Variants of an antibody Fv against chorismate lyase

The target is chorismate lyase from Pseudoalteromonas: MPLQLPLELPWLKNTQLVDVEPALSPYLLETQSLTAKLKETCDKFSVTVLANEFRNAPDALRTDLSEQVWCREVTLNCNGKAAVFGQSWLNEDACTVGMDAIGETPLGELLFTDSNWQRGTLEFLRLSTADYPALIELIAPTTGVAPERLFARRSWFKNGKAKILVCEVFISESFYD

The starting antibody Fv is: VH: QVQLQESGPGLVKPSETLSLTCTVSGFSNTYFLIHWVRQAPGKGLEWLGVIAESGGTDYNTPFTSRLTISVDTSKNQFSLKLSSVTAADTAVYYCARSDVDDNWHWGQGTLVTVSS VL: EIVLTQSPDFQSVTPKEKVTITCRASQSIDNDLHWYQQKPDQSPKLLIKHASTLLSGIPSRFSGSGSGTDFTLTINSLEAEDAATYYCQQYENLPLTFGQGTKLEIK

The predicted pose of the binder on its target:
Amino acid sequence: MPLQLPLELPWLKNTQLVDVEPALSPYLLETQSLTAKLKETCDKFSVTVLANEFRNAPDALRTDLSEQVWCREVTLNCNGKAAVFGQSWLNEDACTVGMDAIGETPLGELLFTDSNWQRGTLEFLRLSTADYPALIELIAPTTGVAPERLFARRSWFKNGKAKILVCEVFISESFYD
Amino acid sequence: QVQLQESGPGLVKPSETLSLTCTVSGFSNTYFLIHWVRQAPGKGLEWLGVIAESGGTDYNTPFTSRLTISVDTSKNQFSLKLSSVTAADTAVYYCARSDVDDNWHWGQGTLVTVSS
Amino acid sequence: EIVLTQSPDFQSVTPKEKVTITCRASQSIDNDLHWYQQKPDQSPKLLIKHASTLLSGIPSRFSGSGSGTDFTLTINSLEAEDAATYYCQQYENLPLTFGQGTKLEIK
């Protein structure tokens, strides 16, 4: 089933965020490349592409994007285990500059190495894991027991008319000790 | 409307623990935070820390060793404890509620005097 | 820690005149700034959120402007009831911080 993050809910700012697990905090609050941080702390980093396709835009995104948008879904894997689920929404201009066709290249590598991309404010939301069966399936191969709650974050990236919403859910058990 | 009321003893002896309660009332179905802020006589406002309804907290750095903020969700009561107080802790103590739209509502404040 | 510096510390003003109070942040806080009014023996009252958004019930003579590091509170036609201490507050980063305050008195 397609994963549907609750983009219509009010997501929290950094200063509204409390109750962050100590093991998660350095990753959740990372303002630079999360990909670079994972590469630094993992022995083996990889990306698995789960989806890369046109979809109808979620209602929450229609004022910021077009009616049809490109959706890219990945896992960022640390030592063969999925650590982060990424879901990105790209408008037509972002696709025109090639961001829809990056294969297994981590989106963060491209966004943070090209100074033409400007990052918006990080926003955060804690999810109840039980509400997201697709995330439970991703967690099961890497842990014995899924965490009861997961943190998500999101931010906009803009380059002229190109826009990308990047959403990340932190799914590794090791973040929630 | 959202209302907050601080309560606790007005006088605390040096080296003891200052203990205050904030009771929050009014209808709310939204995520909110409770902040504690103090104001020494004739001085400005100082943010002490914050708590979510879940019990998660963040404290201002100078207070991390002495400050405990807690919640009793069954009573909509939020508590502040500041240990090892000195005269420098004499202040009006406020609780304040913030919501996701950055609206803030303040209690009336309670004066706590630290004196032997 | 983000330091907020207000100017002036004190101002004595004639009724009906325009008053300008500034708040400077030590680093960019975007528009994450509140303005408060505090009268003696009262709690702070939120006047303006997000640097420029006037709260319901606040007289239209109050306005806020600015973003980034430089912010201004304006009272376009001062009334006697506006005598108070005014504070800015940032909520871009923890710890939350306040300006040192600006006291307005009526001549």

None of these antibodies has been made or assayed, so every structure and binding effect is a prediction.

The first design carries H:V100W (H: and L: mark the heavy and light chains, target residues have no prefix, and each chain is numbered sequentially). This CDR-H3 valine rests against P10 and hydrogen-bonds through its backbone to Q16. The design comes out behind in the prediction, and the starting Fv remains the baseline. Tryptophan may be too bulky here, but the complex cannot be modelled reliably enough to tell.

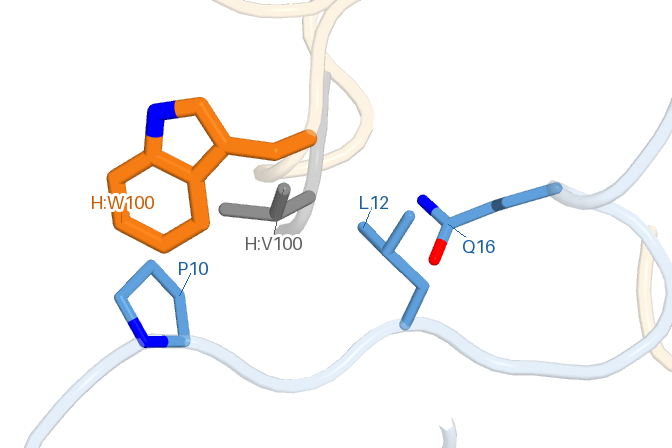
H:V100W, with the old side chain in gray, the new one in orange and target residues P10, L12 and Q16 in blue. Only one of the repeated predictions is pictured each time, with dashes for its possible hydrogen bonds; the text follows the consensus of the predictions, so the two can differ.

L:Y91D replaces a CDR-L3 tyrosine whose backbone hydrogen-bonds to T15. The mutation is predicted to boost binding and joins the baseline. Aspartate keeps that bond and adds a salt bridge to K13, while H:V100 gains contact with L12. The added negative charge beside the lysine probably accounts for the gain.

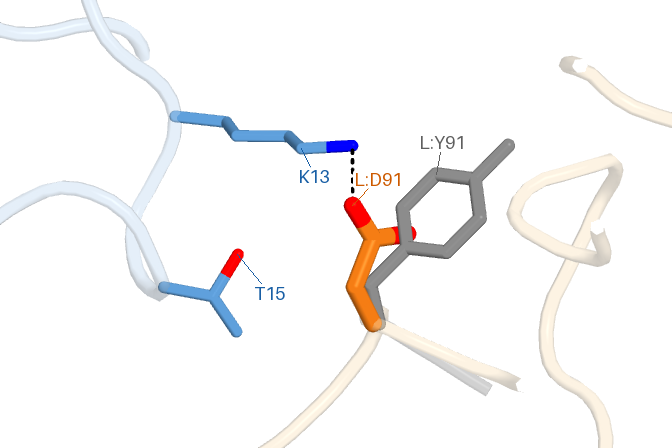
L:Y91D with target residues K13 and T15.

In CDR-H2, H:S54D changes a serine that hydrogen-bonds to D19. The modelled interaction gets stronger, and this design becomes the baseline. The aspartate forms a salt bridge with R126, and nearby H:D58 now meets V18 and hydrogen-bonds to the D19 backbone. These gains appear to outweigh the loss of a backbone bond between H:T57 and V18 and of the H:V100 contact with L12.

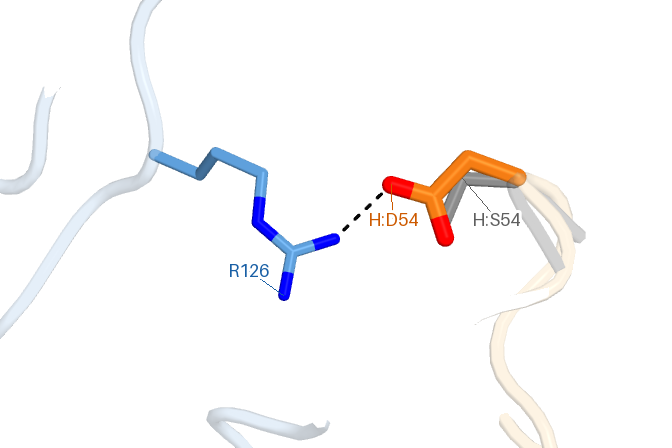
H:S54D with target residue R126, the old binder superimposed on the new pose.

H:D58S alters the CDR-H2 aspartate that lies against V18 and bonds to the D19 backbone. It is predicted to diminish binding. Serine only grazes V18, and H:L33 also loses its contact with that valine. The shorter side chain probably cannot reach far enough to do either of the aspartate's jobs.

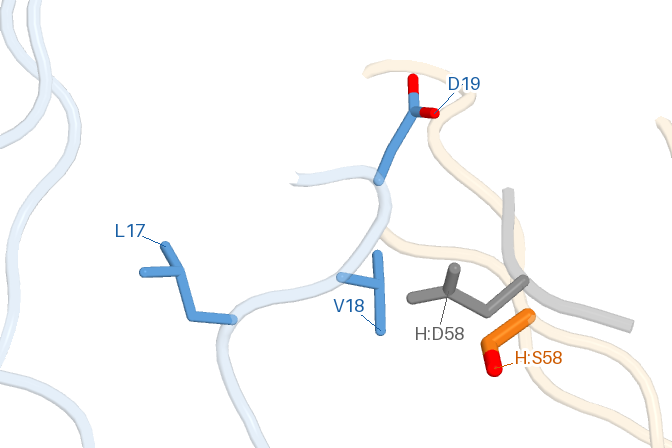
H:D58S with target residues L17, V18 and D19.

H:D58I exchanges the same partner of V18 and D19 for isoleucine. This design comes out far behind in the prediction. Contact with V18 survives, but the hydrogen bond does not. H:D54 loses R126 and sits near the like-charged D19, and L:L96 parts from T15. The aspartate's hydrogen bond may therefore help position the whole loop, which a hydrocarbon side chain fails to do.

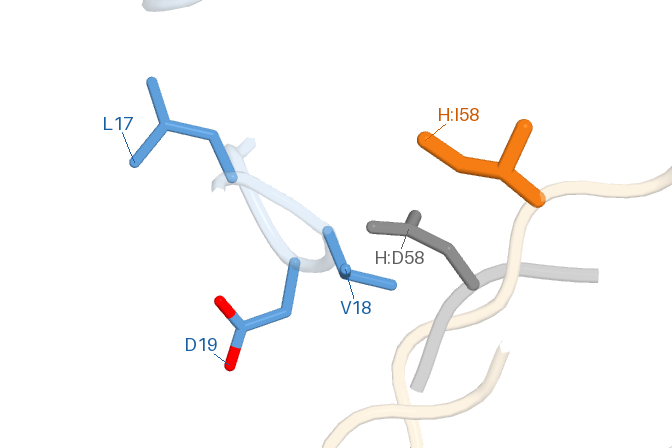
H:D58I with target residues L17, V18 and D19.

H:D102E lengthens a CDR-H3 acid that pairs with K13 and hydrogen-bonds to Q16. Predicted binding is essentially unchanged, and the baseline keeps aspartate. Glutamate holds the salt bridge but drops the Q16 bond, while H:V100 regains L12, perhaps an even trade.

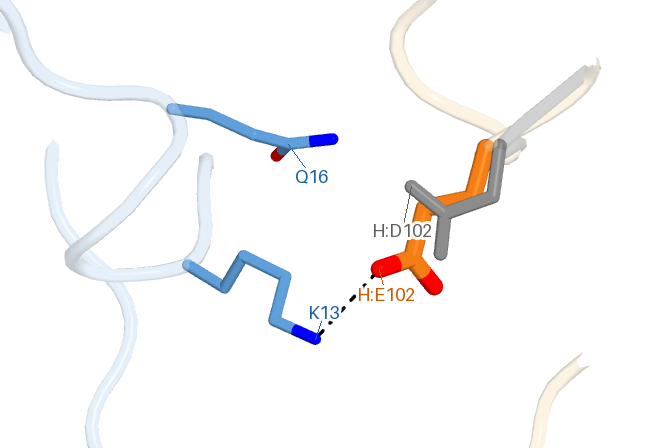
H:D102E with target residues K13 and Q16.

The next design combines H:Y31I and H:D58K. The CDR-H1 tyrosine lies against L12 and hydrogen-bonds to the Q16 backbone, while the aspartate engages V18 and D19. The modelled interaction gets much weaker. No dependable binding geometry emerges, so the new contacts are unknown. Removing the original hydrogen-bonding groups is a plausible cause, but the mutations' shares cannot be separated.

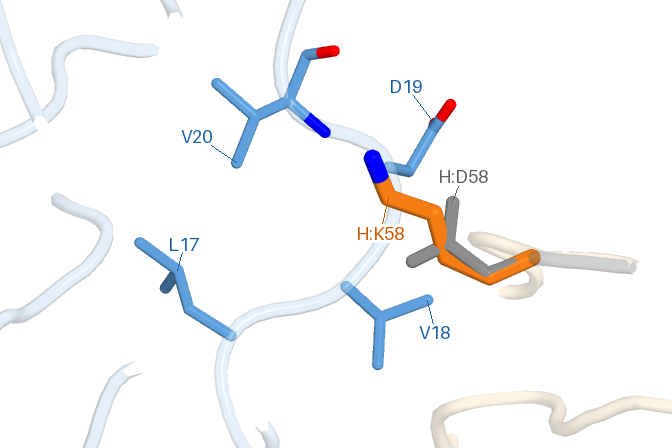
H:D58K with target residues L17, V18, D19 and V20, the variant superimposed on the earlier design's pose.

H:D54K reverses the charge of the residue that pairs with R126. It is predicted to diminish binding sharply. The lysine bonds to D19 through its backbone, as does H:G56, but its charge lies near R149. The R126 bridge disappears, along with H:D58's hold on V18 and D19 and H:L33's contact with V18. A cation seems poorly suited to this arginine-bearing surface.

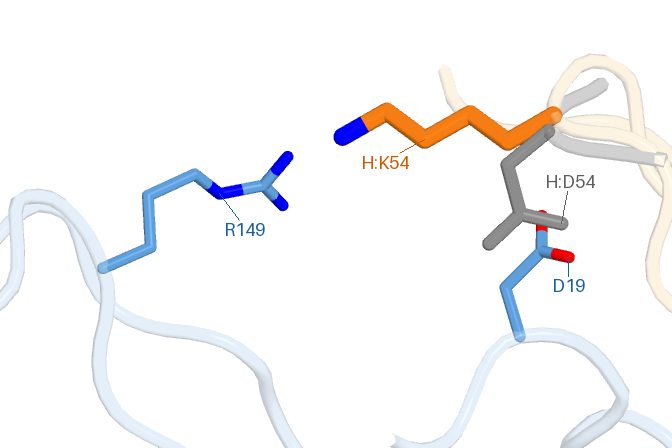
H:D54K with target residues D19 and R149, the old binder superimposed on the new pose.

H:D58K and H:V100L together replace the aspartate at V18 and D19 and the valine at P10 and Q16. The prediction puts this design far behind the baseline. Lysine still touches V18 and leucine covers P10 and L12, but the hydrogen bonds at both positions are gone. H:L33 leaves V18, and H:D54 loses R126 and approaches D19. The resemblance to H:D58I suggests a disturbed CDR-H2, although neither mutation is isolated.

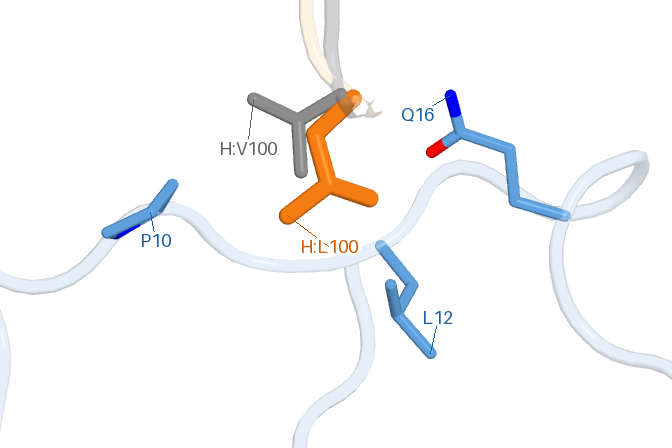
H:V100L with target residues P10, L12 and Q16.

H:Y31D and H:V100A shrink the residues that rest on L12 and P10 respectively, each also bonded to Q16. The modelled interaction becomes far weaker. Alanine retains the backbone bond to Q16 but loses P10, while aspartate merely brushes P10 and reproduces none of the tyrosine's contacts. Their combined loss of nonpolar contact is a likely cause, along with the tyrosine's missing hydrogen bond.

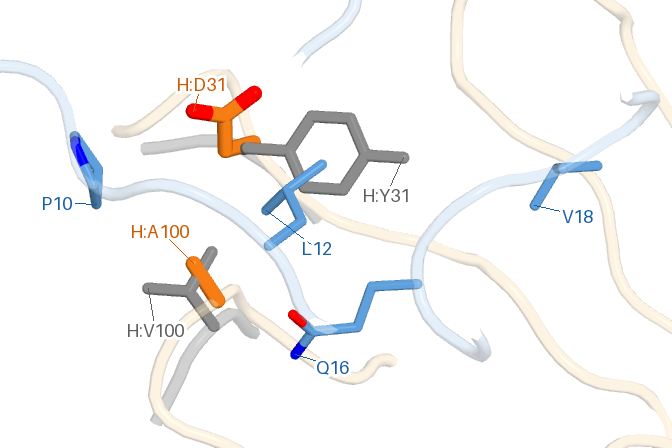
H:Y31D and H:V100A with target residues P10, L12, Q16 and V18.

H:D54W puts a large aromatic group in place of the acid paired with R126. The design comes out behind in the prediction. Tryptophan only skims V18, D19 and R126, and a new backbone bond from H:D99 to Q16 apparently cannot repay the lost salt bridge. The penalty is milder than with lysine, consistent with removing an attraction without adding a repulsion.

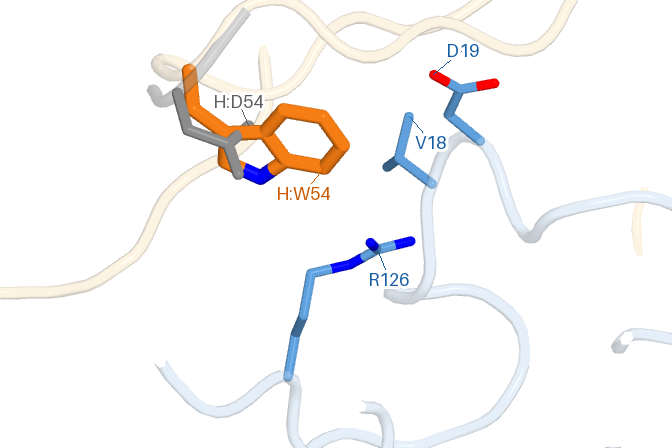
H:D54W with target residues V18, D19 and R126.

H:D58W and L:D91W introduce tryptophan in both chains. The heavy-chain aspartate contacts V18 and D19, and the light-chain one contacts K13 and T15. The pair is predicted to diminish binding greatly. The antibody's placement is too uncertain for contacts to explain this, though added bulk and lost acidic groups could both contribute.

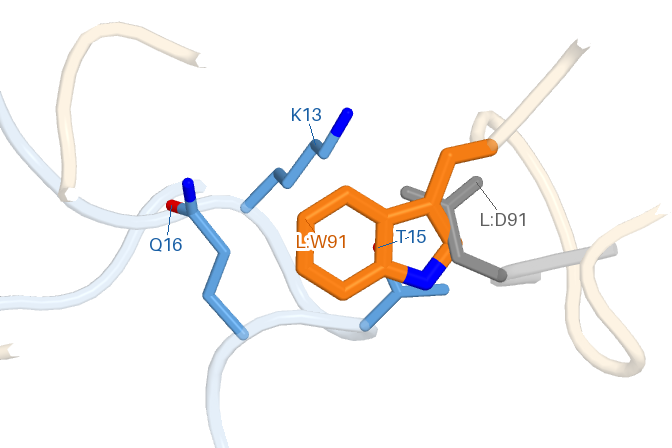
L:D91W with target residues K13, T15 and Q16.

L:D32E and L:E92D change the lengths of two acids. The former, in CDR-L1, forms a salt bridge with K13, and the latter, in CDR-L3, scarcely reaches N14 and T15. This design comes out ahead in the prediction, and both mutations enter the baseline. L:E32 keeps the bridge and also lies against K13, while L:D92 remains peripheral. A closer fit around the lysine may help, but neither mutation can be credited alone.

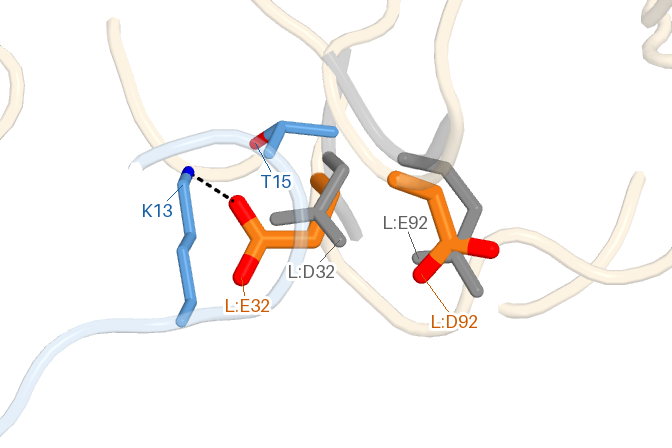
L:D32E and L:E92D with target residues K13 and T15.

L:N93L replaces a CDR-L3 asparagine that hydrogen-bonds to N14. The modelled interaction stays about level, and asparagine is retained. Leucine makes only glancing contact with N14 and T15, suggesting that the hydrogen bond contributes little on balance.

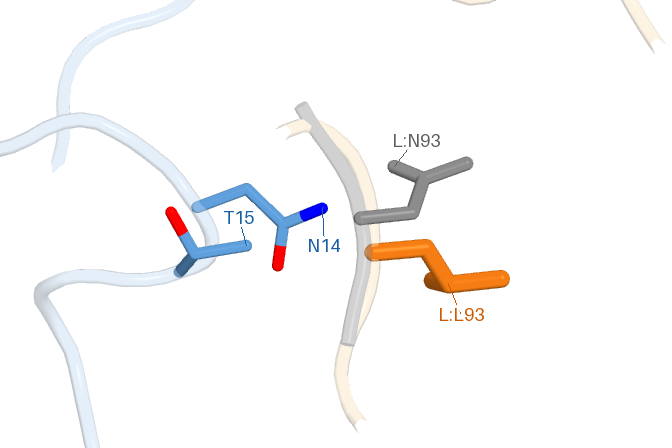
L:N93L with target residues N14 and T15.

L:E32L substitutes leucine for the glutamate that lies against K13 and pairs with its charge. Predicted binding hardly moves, so the baseline keeps glutamate. Leucine loses the bridge and nearly all contact with K13, so the contacts do not readily explain the result. Possibly H:D102 and L:D91 already satisfy the lysine.

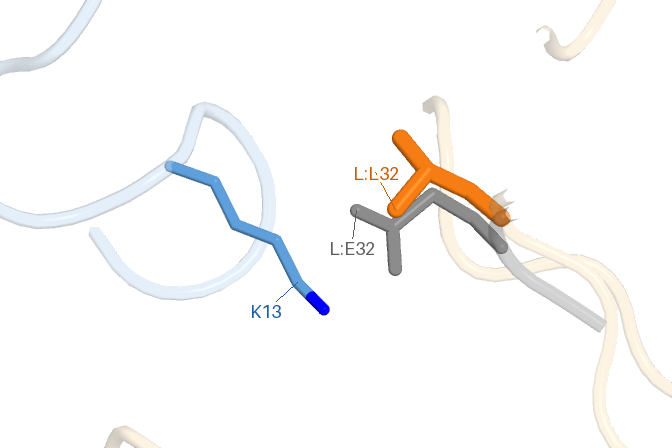
L:E32L with target residue K13.

H:D54W and H:V100L change the partner of R126 and the valine whose backbone bonds to Q16. The modelled interaction gets weaker, and the baseline stands. Tryptophan settles against V18 and D19, while leucine meets P10 and L12 and preserves the Q16 bond. Since H:D54W alone also falls behind, the missing salt bridge probably outweighs the added packing.

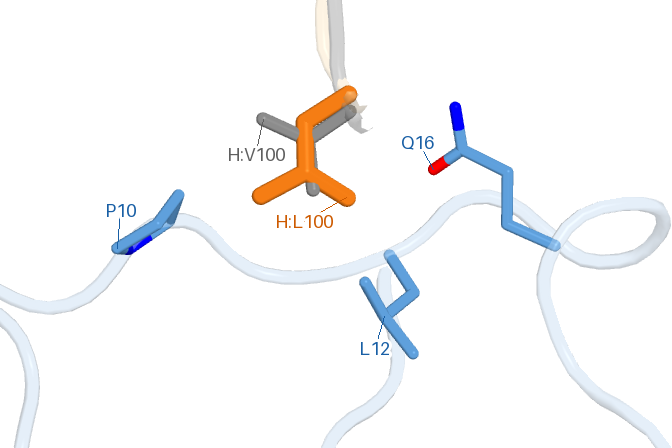
H:V100L with target residues P10, L12 and Q16.

The best design overall carries H:S54D, L:D32E, L:Y91D and L:E92D. It comes out far ahead of the starting Fv in the prediction, with a confidently modelled interface.

Its sequence is: VH: QVQLQESGPGLVKPSETLSLTCTVSGFSNTYFLIHWVRQAPGKGLEWLGVIAEDGGTDYNTPFTSRLTISVDTSKNQFSLKLSSVTAADTAVYYCARSDVDDNWHWGQGTLVTVSS VL: EIVLTQSPDFQSVTPKEKVTITCRASQSIDNELHWYQQKPDQSPKLLIKHASTLLSGIPSRFSGSGSGTDFTLTINSLEAEDAATYYCQQDDNLPLTFGQGTKLEIK

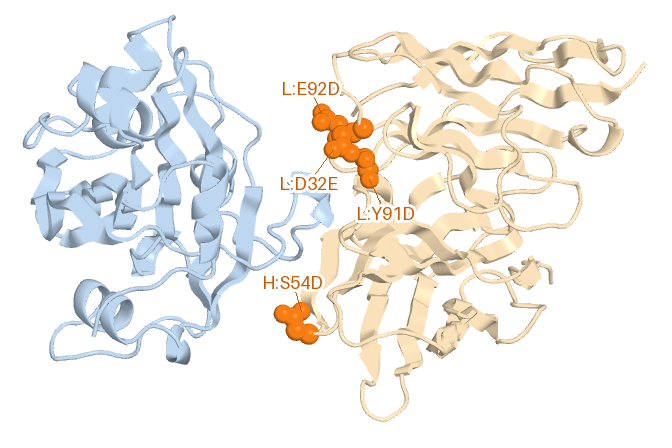
The whole final complex, with the target in pale blue, the binder in pale orange and side chains that differ from the start as orange spheres.

The predictions favor a binder that follows the target from P10 to D19 and offers acids to its basic residues. Aspartate suits H:54, opposite R126, and L:91, opposite K13. It is also preferred at H:58, where it combines contact with V18 and a hydrogen bond to the D19 backbone. Elsewhere there is latitude: H:102 accepts either acid, and L:32 and L:93 each tolerate leucine.

Nonpolar contact comes from H:Y31 on L12, H:L33 and H:V50 on V18, and L:L94 and L:L96 on T15, although no design isolates their contributions. The predictions support keeping valine at H:100 and, on the evidence of paired mutations only, tyrosine at H:31. They disfavor lysine or tryptophan at H:54, serine or isoleucine at H:58, tryptophan at H:100, and shrinking H:31 and H:100 together. In CDR-H2 especially, well-placed carboxylates are predicted to serve better than extra hydrophobic bulk.